Side-chain swaps in a nanobody against a PqqD family protein

The target is a PqqD family protein from an unclassified Pseudonocardia, possibly just one domain of it: MGGVTVRPVTGVDARVLDNGWMELHHPGGGALLCNLEETAMWLCLAENGWHVGDAAIRLADAWGCQPWNVRDRMNDWLDGLLAAGLVTHTPK

The starting nanobody, numbered straight along its chain: QVQLVESGGALVQPGGSLRLSCAASGFSESITHIRWYRQAPGKEREWVAGMSVRRGRISYEDSVKGRFTISRDDARNTVYLQMNSLKPEDTAVYYCNVVSDDEYWGQGTQVTVSS

Modelled complex:
Amino acid sequence: MGGVTVRPVTGVDARVLDNGWMELHHPGGGALLCNLEETAMWLCLAENGWHVGDAAIRLADAWGCQPWNVRDRMNDWLDGLLAAGLVTHTPK
Amino acid sequence: QVQLVESGGALVQPGGSLRLSCAASGFSESITHIRWYRQAPGKEREWVAGMSVRRGRISYEDSVKGRFTISRDDARNTVYLQMNSLKPEDTAVYYCNVVSDDEYWGQGTQVTVSS
């Protein structure tokens, strides 16, 4: 098990657009637009049980980067999502 | 052991202001994020405002942007929500939400905006 675990807040809806970008919809309305890299991070988290460490390893392989670099980028992005109430920490 | 105690909810006229407080105590791990949610009768609980403690990011839900301000007093370990230009649609129970090693919720404080 690698790194910090997060999960979407109940009722958050993710909708991938035709251009590969994604909208994250709050349960009460409003949406955050995610670019291609952010979309890939979200989908990879979902595919890897919402474990940041595991998702970062998978993306690092795909992107040709070091896992620690990807993990830093993911954690910076998730910090914003936590502040915006779109995700929350999962107890260990 | 962990406690979040909200206060400051009241009945207020449209256009009025209120400041909500959330006193946090009993945490053994550092607080990383602070958020305010609200739940109006018959609606889902919705995110209102949030703050990243370490990185300093602040976010607001669109309908409250420019009217509400989230803030923190490090010395008192207290979180605030300053609510200005209140509208009837702001009527809800407001909840303090704190993230550290886990996610914690306060009991809620009632805000009613009515003439």
């Amino acid at each position: 098990m690698g790194g910090v675990t997060v999960r979407p807040v109940t009722g958050v809806d993710a909708r991938v657009l035709d251009n590969g970008w994604m909208e994250l919809h709050h349960p009460g309305g409003g949406a955050l637009l995610c670019n291609l890299e952010e979309t890939a991070m979200w989908l990879c988290l979902a595919e890897n049980g919402w474990h940041v460490g595991d998702a970062a390893i998978r993306l690092a392989d795909a992107w040709g980067c070091q896992p620690w670099n990807v993990r830093d980028r993911m954690n910076d992005w998730l910090d914003g999502l936590l502040a915006a109430g779109l995700v929350t920490h999962t107890p260990k | 052991q962990v406690q979040l105690v909200e206060s400051g909810g009241a009945l207020v006229q449209p256009g009025g202001s209120l400041r909500l407080s959330c006193a946090a105590s009993g945490f053994s791990e550092s607080i990383t994020h602070i958020r305010w949610y609200r739940q109006a009768p018959g609606k889902e609980r919705e995110w209102v405002a949030g703050m990243s403690v370490r990185r300093g990011r602040i976010s607001y839900e669109d309908s409250v942007k420019g009217r509400f301000t989230i803030s923190r007093d490090d010395a008192r370990n207290t979180v605030y929500l300053q609510m200005n230009s209140l509208k009837p649609e702001d009527t809800a129970v407001y909840y303090c939400n704190v993230v550290s090693d886990d996610e914690y919720w306060g009991q809620g404080t009632q805000v009613t905006v009515s003439s």

All the structures and binding effects here come from prediction, and none has been measured.

Our first design puts valine in place of the binder's His33, in CDR1, and phenylalanine in place of Arg57, in CDR2. It comes out ahead in the prediction. His33 hydrogen-bonded to the target's Asp79, and valine gives that up while still resting against Asp79, Leu82 and Ala83. Arg57 formed salt bridges with Asp76 and Asp79, whereas phenylalanine lies against the target's Leu32, Gly80 and Ala83. That nonpolar patch plausibly suits a ring, though with two swaps and a shift in pose, neither can take the credit alone. This becomes the baseline, the design to beat.

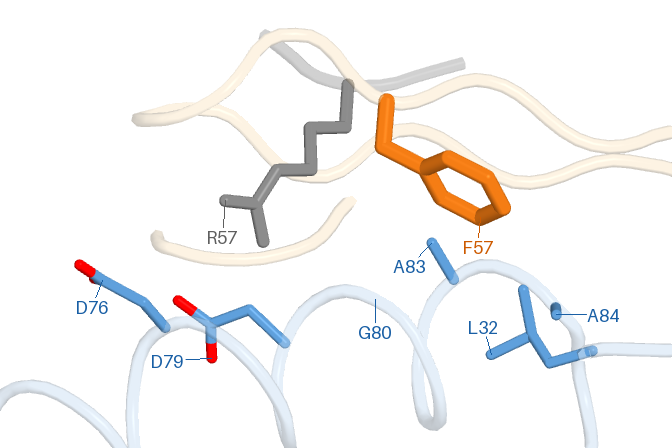
Phenylalanine in place of Arg57 near the target's Leu32, Asp76, Asp79, Gly80 and Ala83, with the old side chain gray, the new one orange and the target blue. Throughout, dashed lines are the polar contacts of just the one model drawn; the text goes by what most predictions agree on, which may be fewer bonds.

Next comes lysine in place of Arg35, in CDR1, with threonine in place of Arg55, in CDR2. The modelled interaction gets stronger. Lysine keeps arginine's hydrogen bond to the backbone of the target's Leu82, drops the one to Val87, and lies along Leu82 as well as Ala83. Threonine touches the target's Asp76, as Arg55 did. The contacts offer no clear reason for the gain, and both swaps join the baseline.

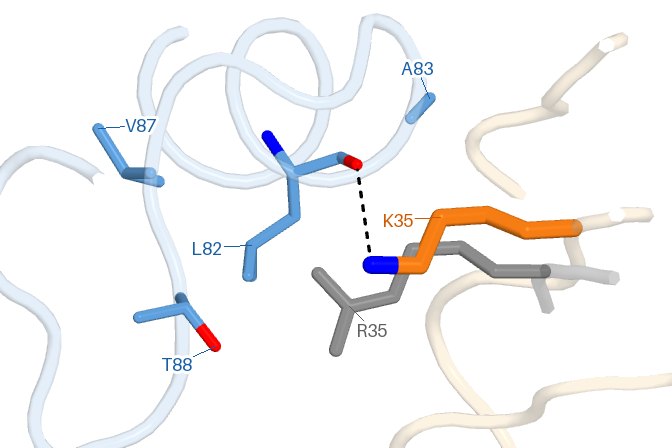
Lysine in place of Arg35, with the target's Leu82, Ala83, Val87 and Thr88.

Now take leucine in place of Val33 and asparagine in place of Asp102, in CDR3. The pair is predicted to be very harmful, and the nanobody no longer finds a reliable position. Val33 sat against the target's helix at Asp79, Leu82 and Ala83, while Asp102 only grazed its His89. Crowding by the longer leucine is a reasonable guess, but we keep neither swap.

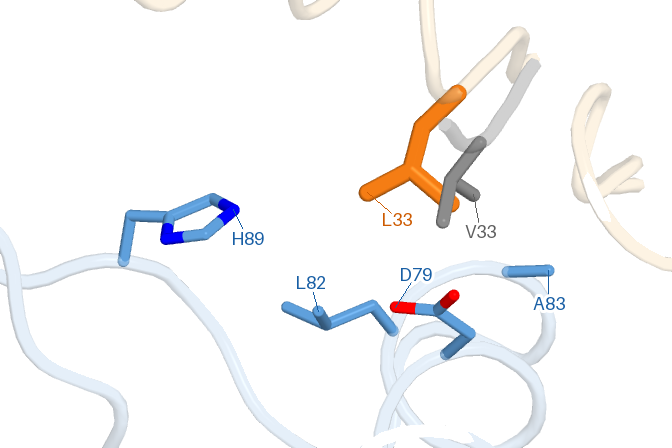
Leucine in place of Val33, with the target's Asp79, Leu82, Ala83 and His89.

With serine in place of both Thr55 and Glu103, the design falls behind in the prediction. Ser55 loses steady contact with the target's Asp76. In CDR3, Glu103 hydrogen-bonded to the target's Thr88 and the backbone of His89, and serine merely touches His89. Both replacements may be too short, and a new salt bridge from the binder's Arg54 to the target's Asp72 does not make up the difference. The baseline stays.

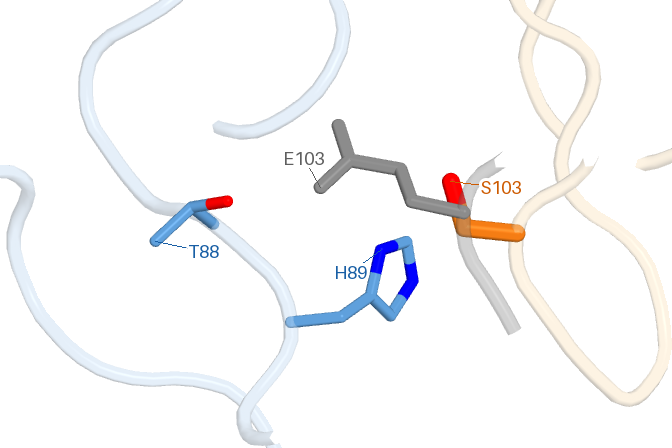
Serine in place of Glu103, with the target's Thr88 and His89.

The next design has isoleucine in place of Val33 and alanine in place of Ser100, in CDR3. The modelled interaction weakens, so we set it aside. Isoleucine meets the same target residues as valine, and position 100 has no lasting contact either way. Elsewhere, the binder's Ser52 and Arg54 gain polar bonds to Asp79, but Lys35 no longer lies along the target's Leu82, and Phe57 leaves its Leu32. Perhaps the extra methyl group nudges these neighbors out of position.

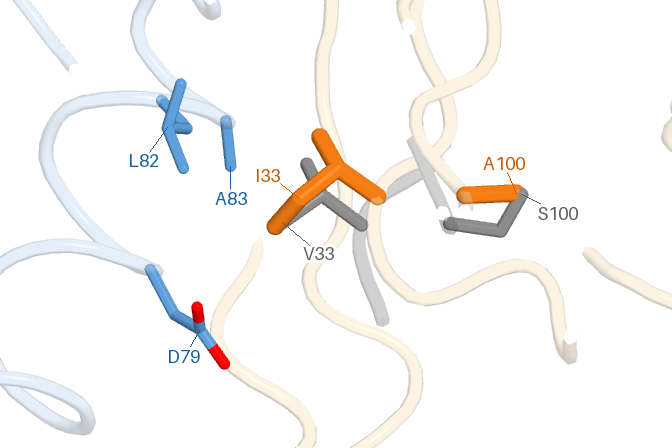
Isoleucine in place of Val33 and alanine in place of Ser100, with the target's Asp79, Leu82 and Ala83.

Histidine in place of Asp102, on its own, is predicted to be harmless, with no real gain to carry forward. Aspartate only brushed the target's His89, and histidine has no steady partner. This position seems to matter little, which casts more suspicion on leucine in the earlier pairing.

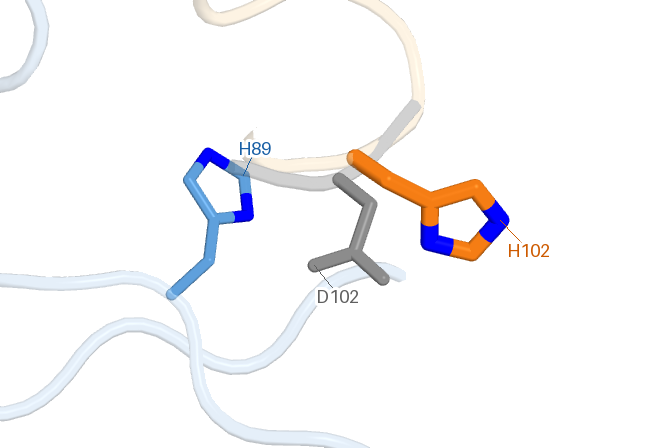
Histidine in place of Asp102, with the target's His89.

What about lysine in place of Val33? This design comes out far behind in the prediction, without a dependable pose. The target's Asp79 might seem a natural partner for a positive charge, but valine also lies against Leu82 and Ala83. A long, charged side chain probably fits that spot poorly. We keep valine.

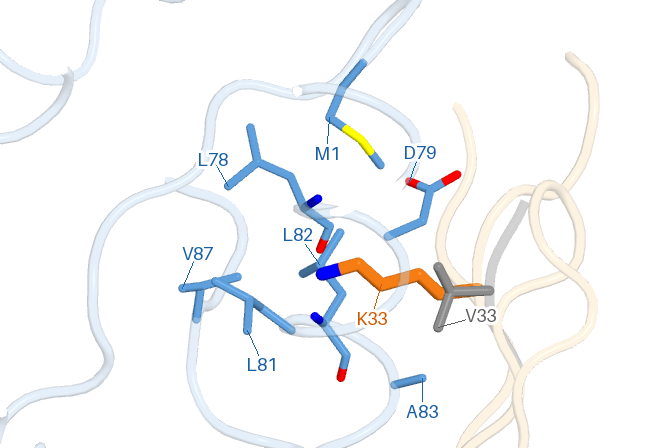
Lysine in place of Val33, laid onto the baseline pose, with the target's Asp79, Leu82, Ala83 and neighbors.

Then we have alanine in place of Val33 and tyrosine in place of Ser52, in CDR2. The predicted harm is large, and the placement of the nanobody becomes uncertain. Both original residues touched the target's Asp79. Alanine may leave a gap, or tyrosine may need more room than there is. We cannot tell which, and both are dropped.

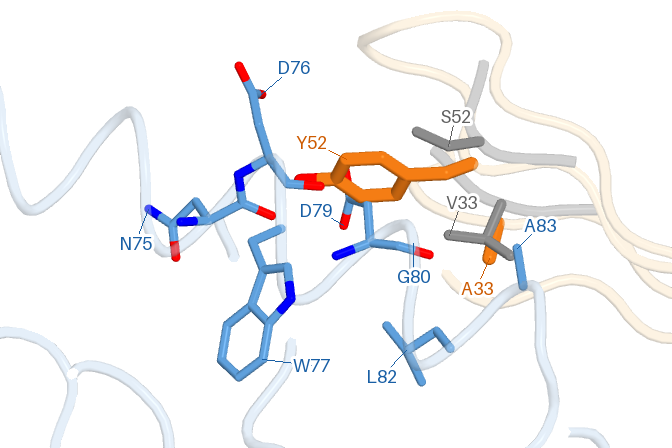
Tyrosine in place of Ser52 and alanine in place of Val33, laid onto the baseline pose, with the target's Asp76, Asp79, Leu82, Ala83 and neighbors.

Within CDR2, asparagine goes in place of Ser52 and tryptophan in place of Ser59. The modelled interaction gets much weaker. Asn52 only skims the helix where serine rested on the target's Asp79. Tryptophan reaches Ala83 as well as serine's partner Ala84, but the pose shifts and the binder's Lys35 loses its hold on Leu82. Added bulk may be levering the nanobody out of its seat, so the serines stay.

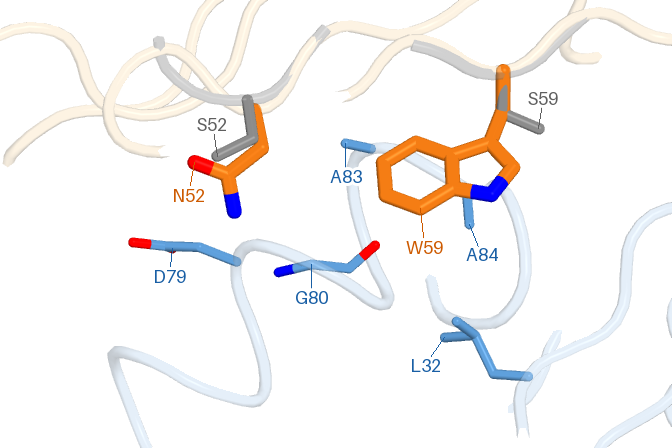
Tryptophan in place of Ser59 and asparagine in place of Ser52, with the old binder laid onto the new pose beside the target's Asp79, Gly80, Ala83 and Ala84.

In CDR3, we try valine in place of Asp102 and glutamine in place of Glu103. Together they are predicted to be harmful and are not kept. Valine makes no steady contact, and glutamine only brushes the target's Thr88 and His89, where glutamate made hydrogen bonds. Since position 102 tolerated histidine, losing the carboxylate at 103 is the likelier cause.

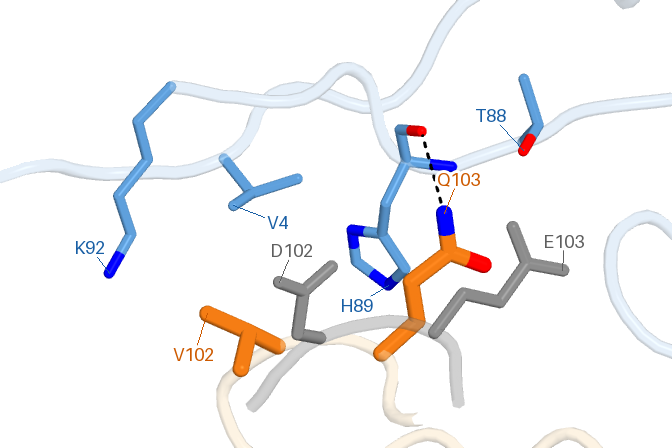
Glutamine in place of Glu103 and valine in place of Asp102, with the target's Val4, Thr88, His89 and Lys92.

Tyrosine in place of both Ser59 and Glu103 puts the design far behind the baseline in the prediction. Tyr103 touches the target's His89 without glutamate's hydrogen bonds, and Tyr59 spreads over Ala83 and Ala84. As with tryptophan at 59, the pose shifts and Lys35 comes away from the target's Leu82. The repetition suggests that a big ring is unwelcome at 59, though neither was tried alone.

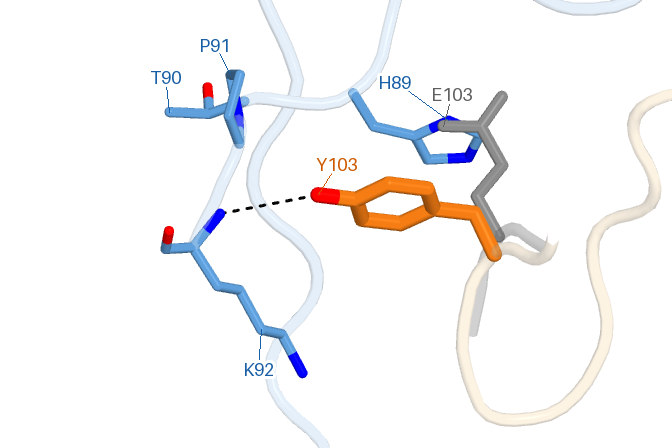
Tyrosine in place of Glu103, with the old binder laid onto the new pose beside the target's His89, Thr90, Pro91 and Lys92.

Now consider arginine in place of Val33 and histidine in place of Arg54, in CDR2. The prediction is much worse, with no trustworthy pose, and the baseline stands. Arginine probably repeats lysine's difficulty at 33, and histidine, being shorter and mostly neutral, is unlikely to replace the salt bridge from Arg54 to the target's Asp76.

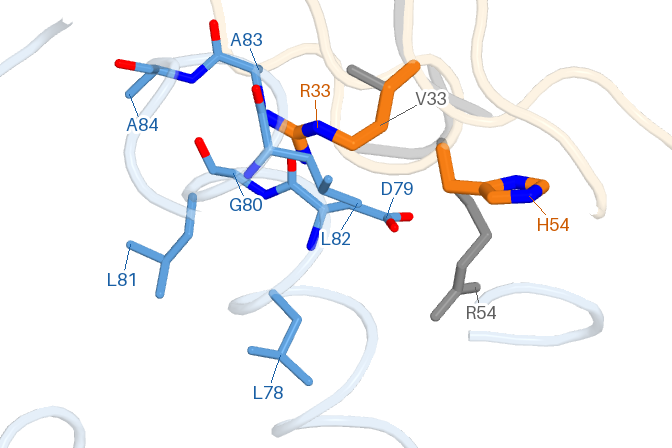
Arginine in place of Val33 and histidine in place of Arg54, laid onto the baseline pose, with the target's Leu78 through Ala84.

Arginine in place of the binder's Thr32, in CDR1, is predicted to be helpful. Threonine hardly reached the target's Asp79, while arginine lies against it and forms a salt bridge. Lys35 loses its contacts with the target's Leu82, and Glu103 its hydrogen bond to Thr88, but the new charge pairing apparently outweighs both. So a positive residue suits position 32, although it fared badly next door. This is our new baseline.

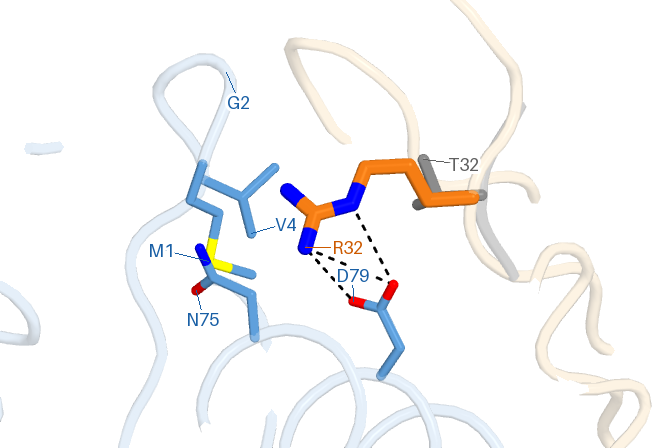
Arginine in place of Thr32, with the target's Met1, Gly2, Val4, Asn75 and Asp79.

Putting arginine back in place of Lys35 leaves the modelled interaction about the same. Lysine now touches only the target's Ala83, and arginine adds contact with Leu82 and a hydrogen bond to its backbone. More contacts bring no evident benefit here, so lysine stays.

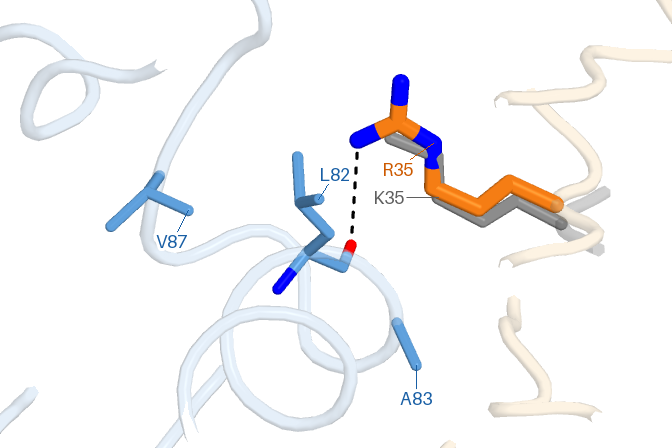
Arginine in place of Lys35, with the target's Leu82, Ala83 and Val87.

With tryptophan in place of the binder's Arg32, the design comes out behind in the prediction. The ring rests on the target's Val4, and the salt bridge to Asp79 disappears. Lys35 regains its hydrogen bond to Leu82, but the charge pair seems to be worth more, and we keep arginine.

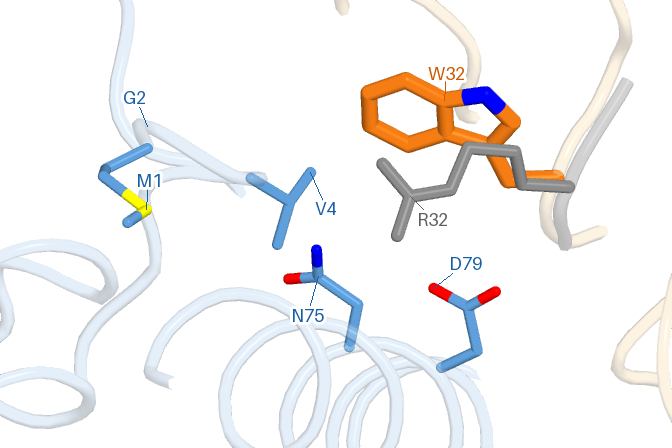
Tryptophan in place of Arg32, with the target's Met1, Gly2, Val4, Asn75 and Asp79.

Take threonine in place of Arg32, together with lysine in place of Arg54. The modelled interaction is weaker than the baseline's. Lysine preserves the salt bridge to the target's Asp76, while threonine is again only just in reach of Asp79. Given the earlier single swap at 32, that lost salt bridge probably accounts for the decline.

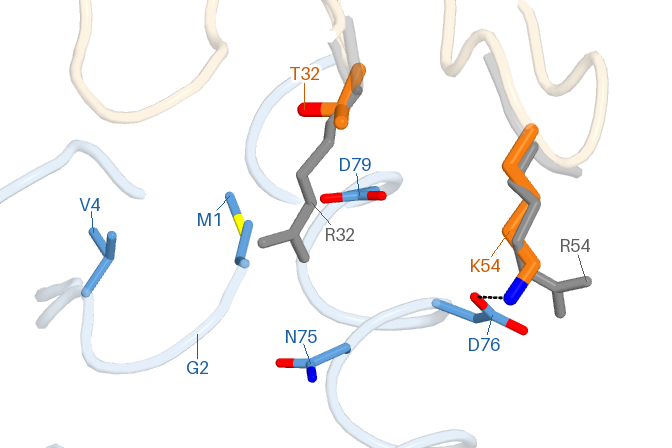
Threonine in place of Arg32 and lysine in place of Arg54, with the target's Val4, Asn75, Asp76, Asp79 and neighbors.

The best design overall therefore carries Arg32, Val33, Lys35, Thr55 and Phe57. It is far ahead of the start in the prediction, with a confidently modelled interface.

Its sequence is: QVQLVESGGALVQPGGSLRLSCAASGFSESIRVIKWYRQAPGKEREWVAGMSVRTGFISYEDSVKGRFTISRDDARNTVYLQMNSLKPEDTAVYYCNVVSDDEYWGQGTQVTVSS

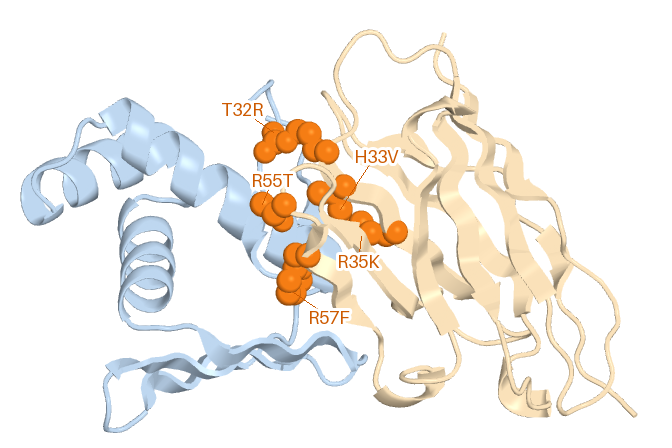
The whole final complex, with the target pale blue, the binder pale orange and the side chains that differ from the start as orange spheres.

So what does this target want? The predictions favor a binder that covers the helix from Asp76 to Ala84, meeting its acidic residues with positive charges and its nonpolar surface with a close fit. On the binder, that means arginine at 32 for Asp79, a positive residue at 54 for Asp76, compact valine at 33, and phenylalanine at 57 over the target's Leu32, Gly80 and Ala83. The framework's Trp47 and the backbone of Gly50, never varied, also hydrogen-bond to Ala83. Lysine or arginine serves at 35, and 102 looks permissive.

The predictions also favor keeping small serines at 52 and 59, threonine at 55, and glutamate at 103 beside the target's His89, though that evidence comes from paired swaps. What they most clearly discourage is a long, charged side chain at 33, and they suggest avoiding bulky rings at 52 and 59 and keeping the salt bridge to Asp79 rather than trading it for nonpolar contact.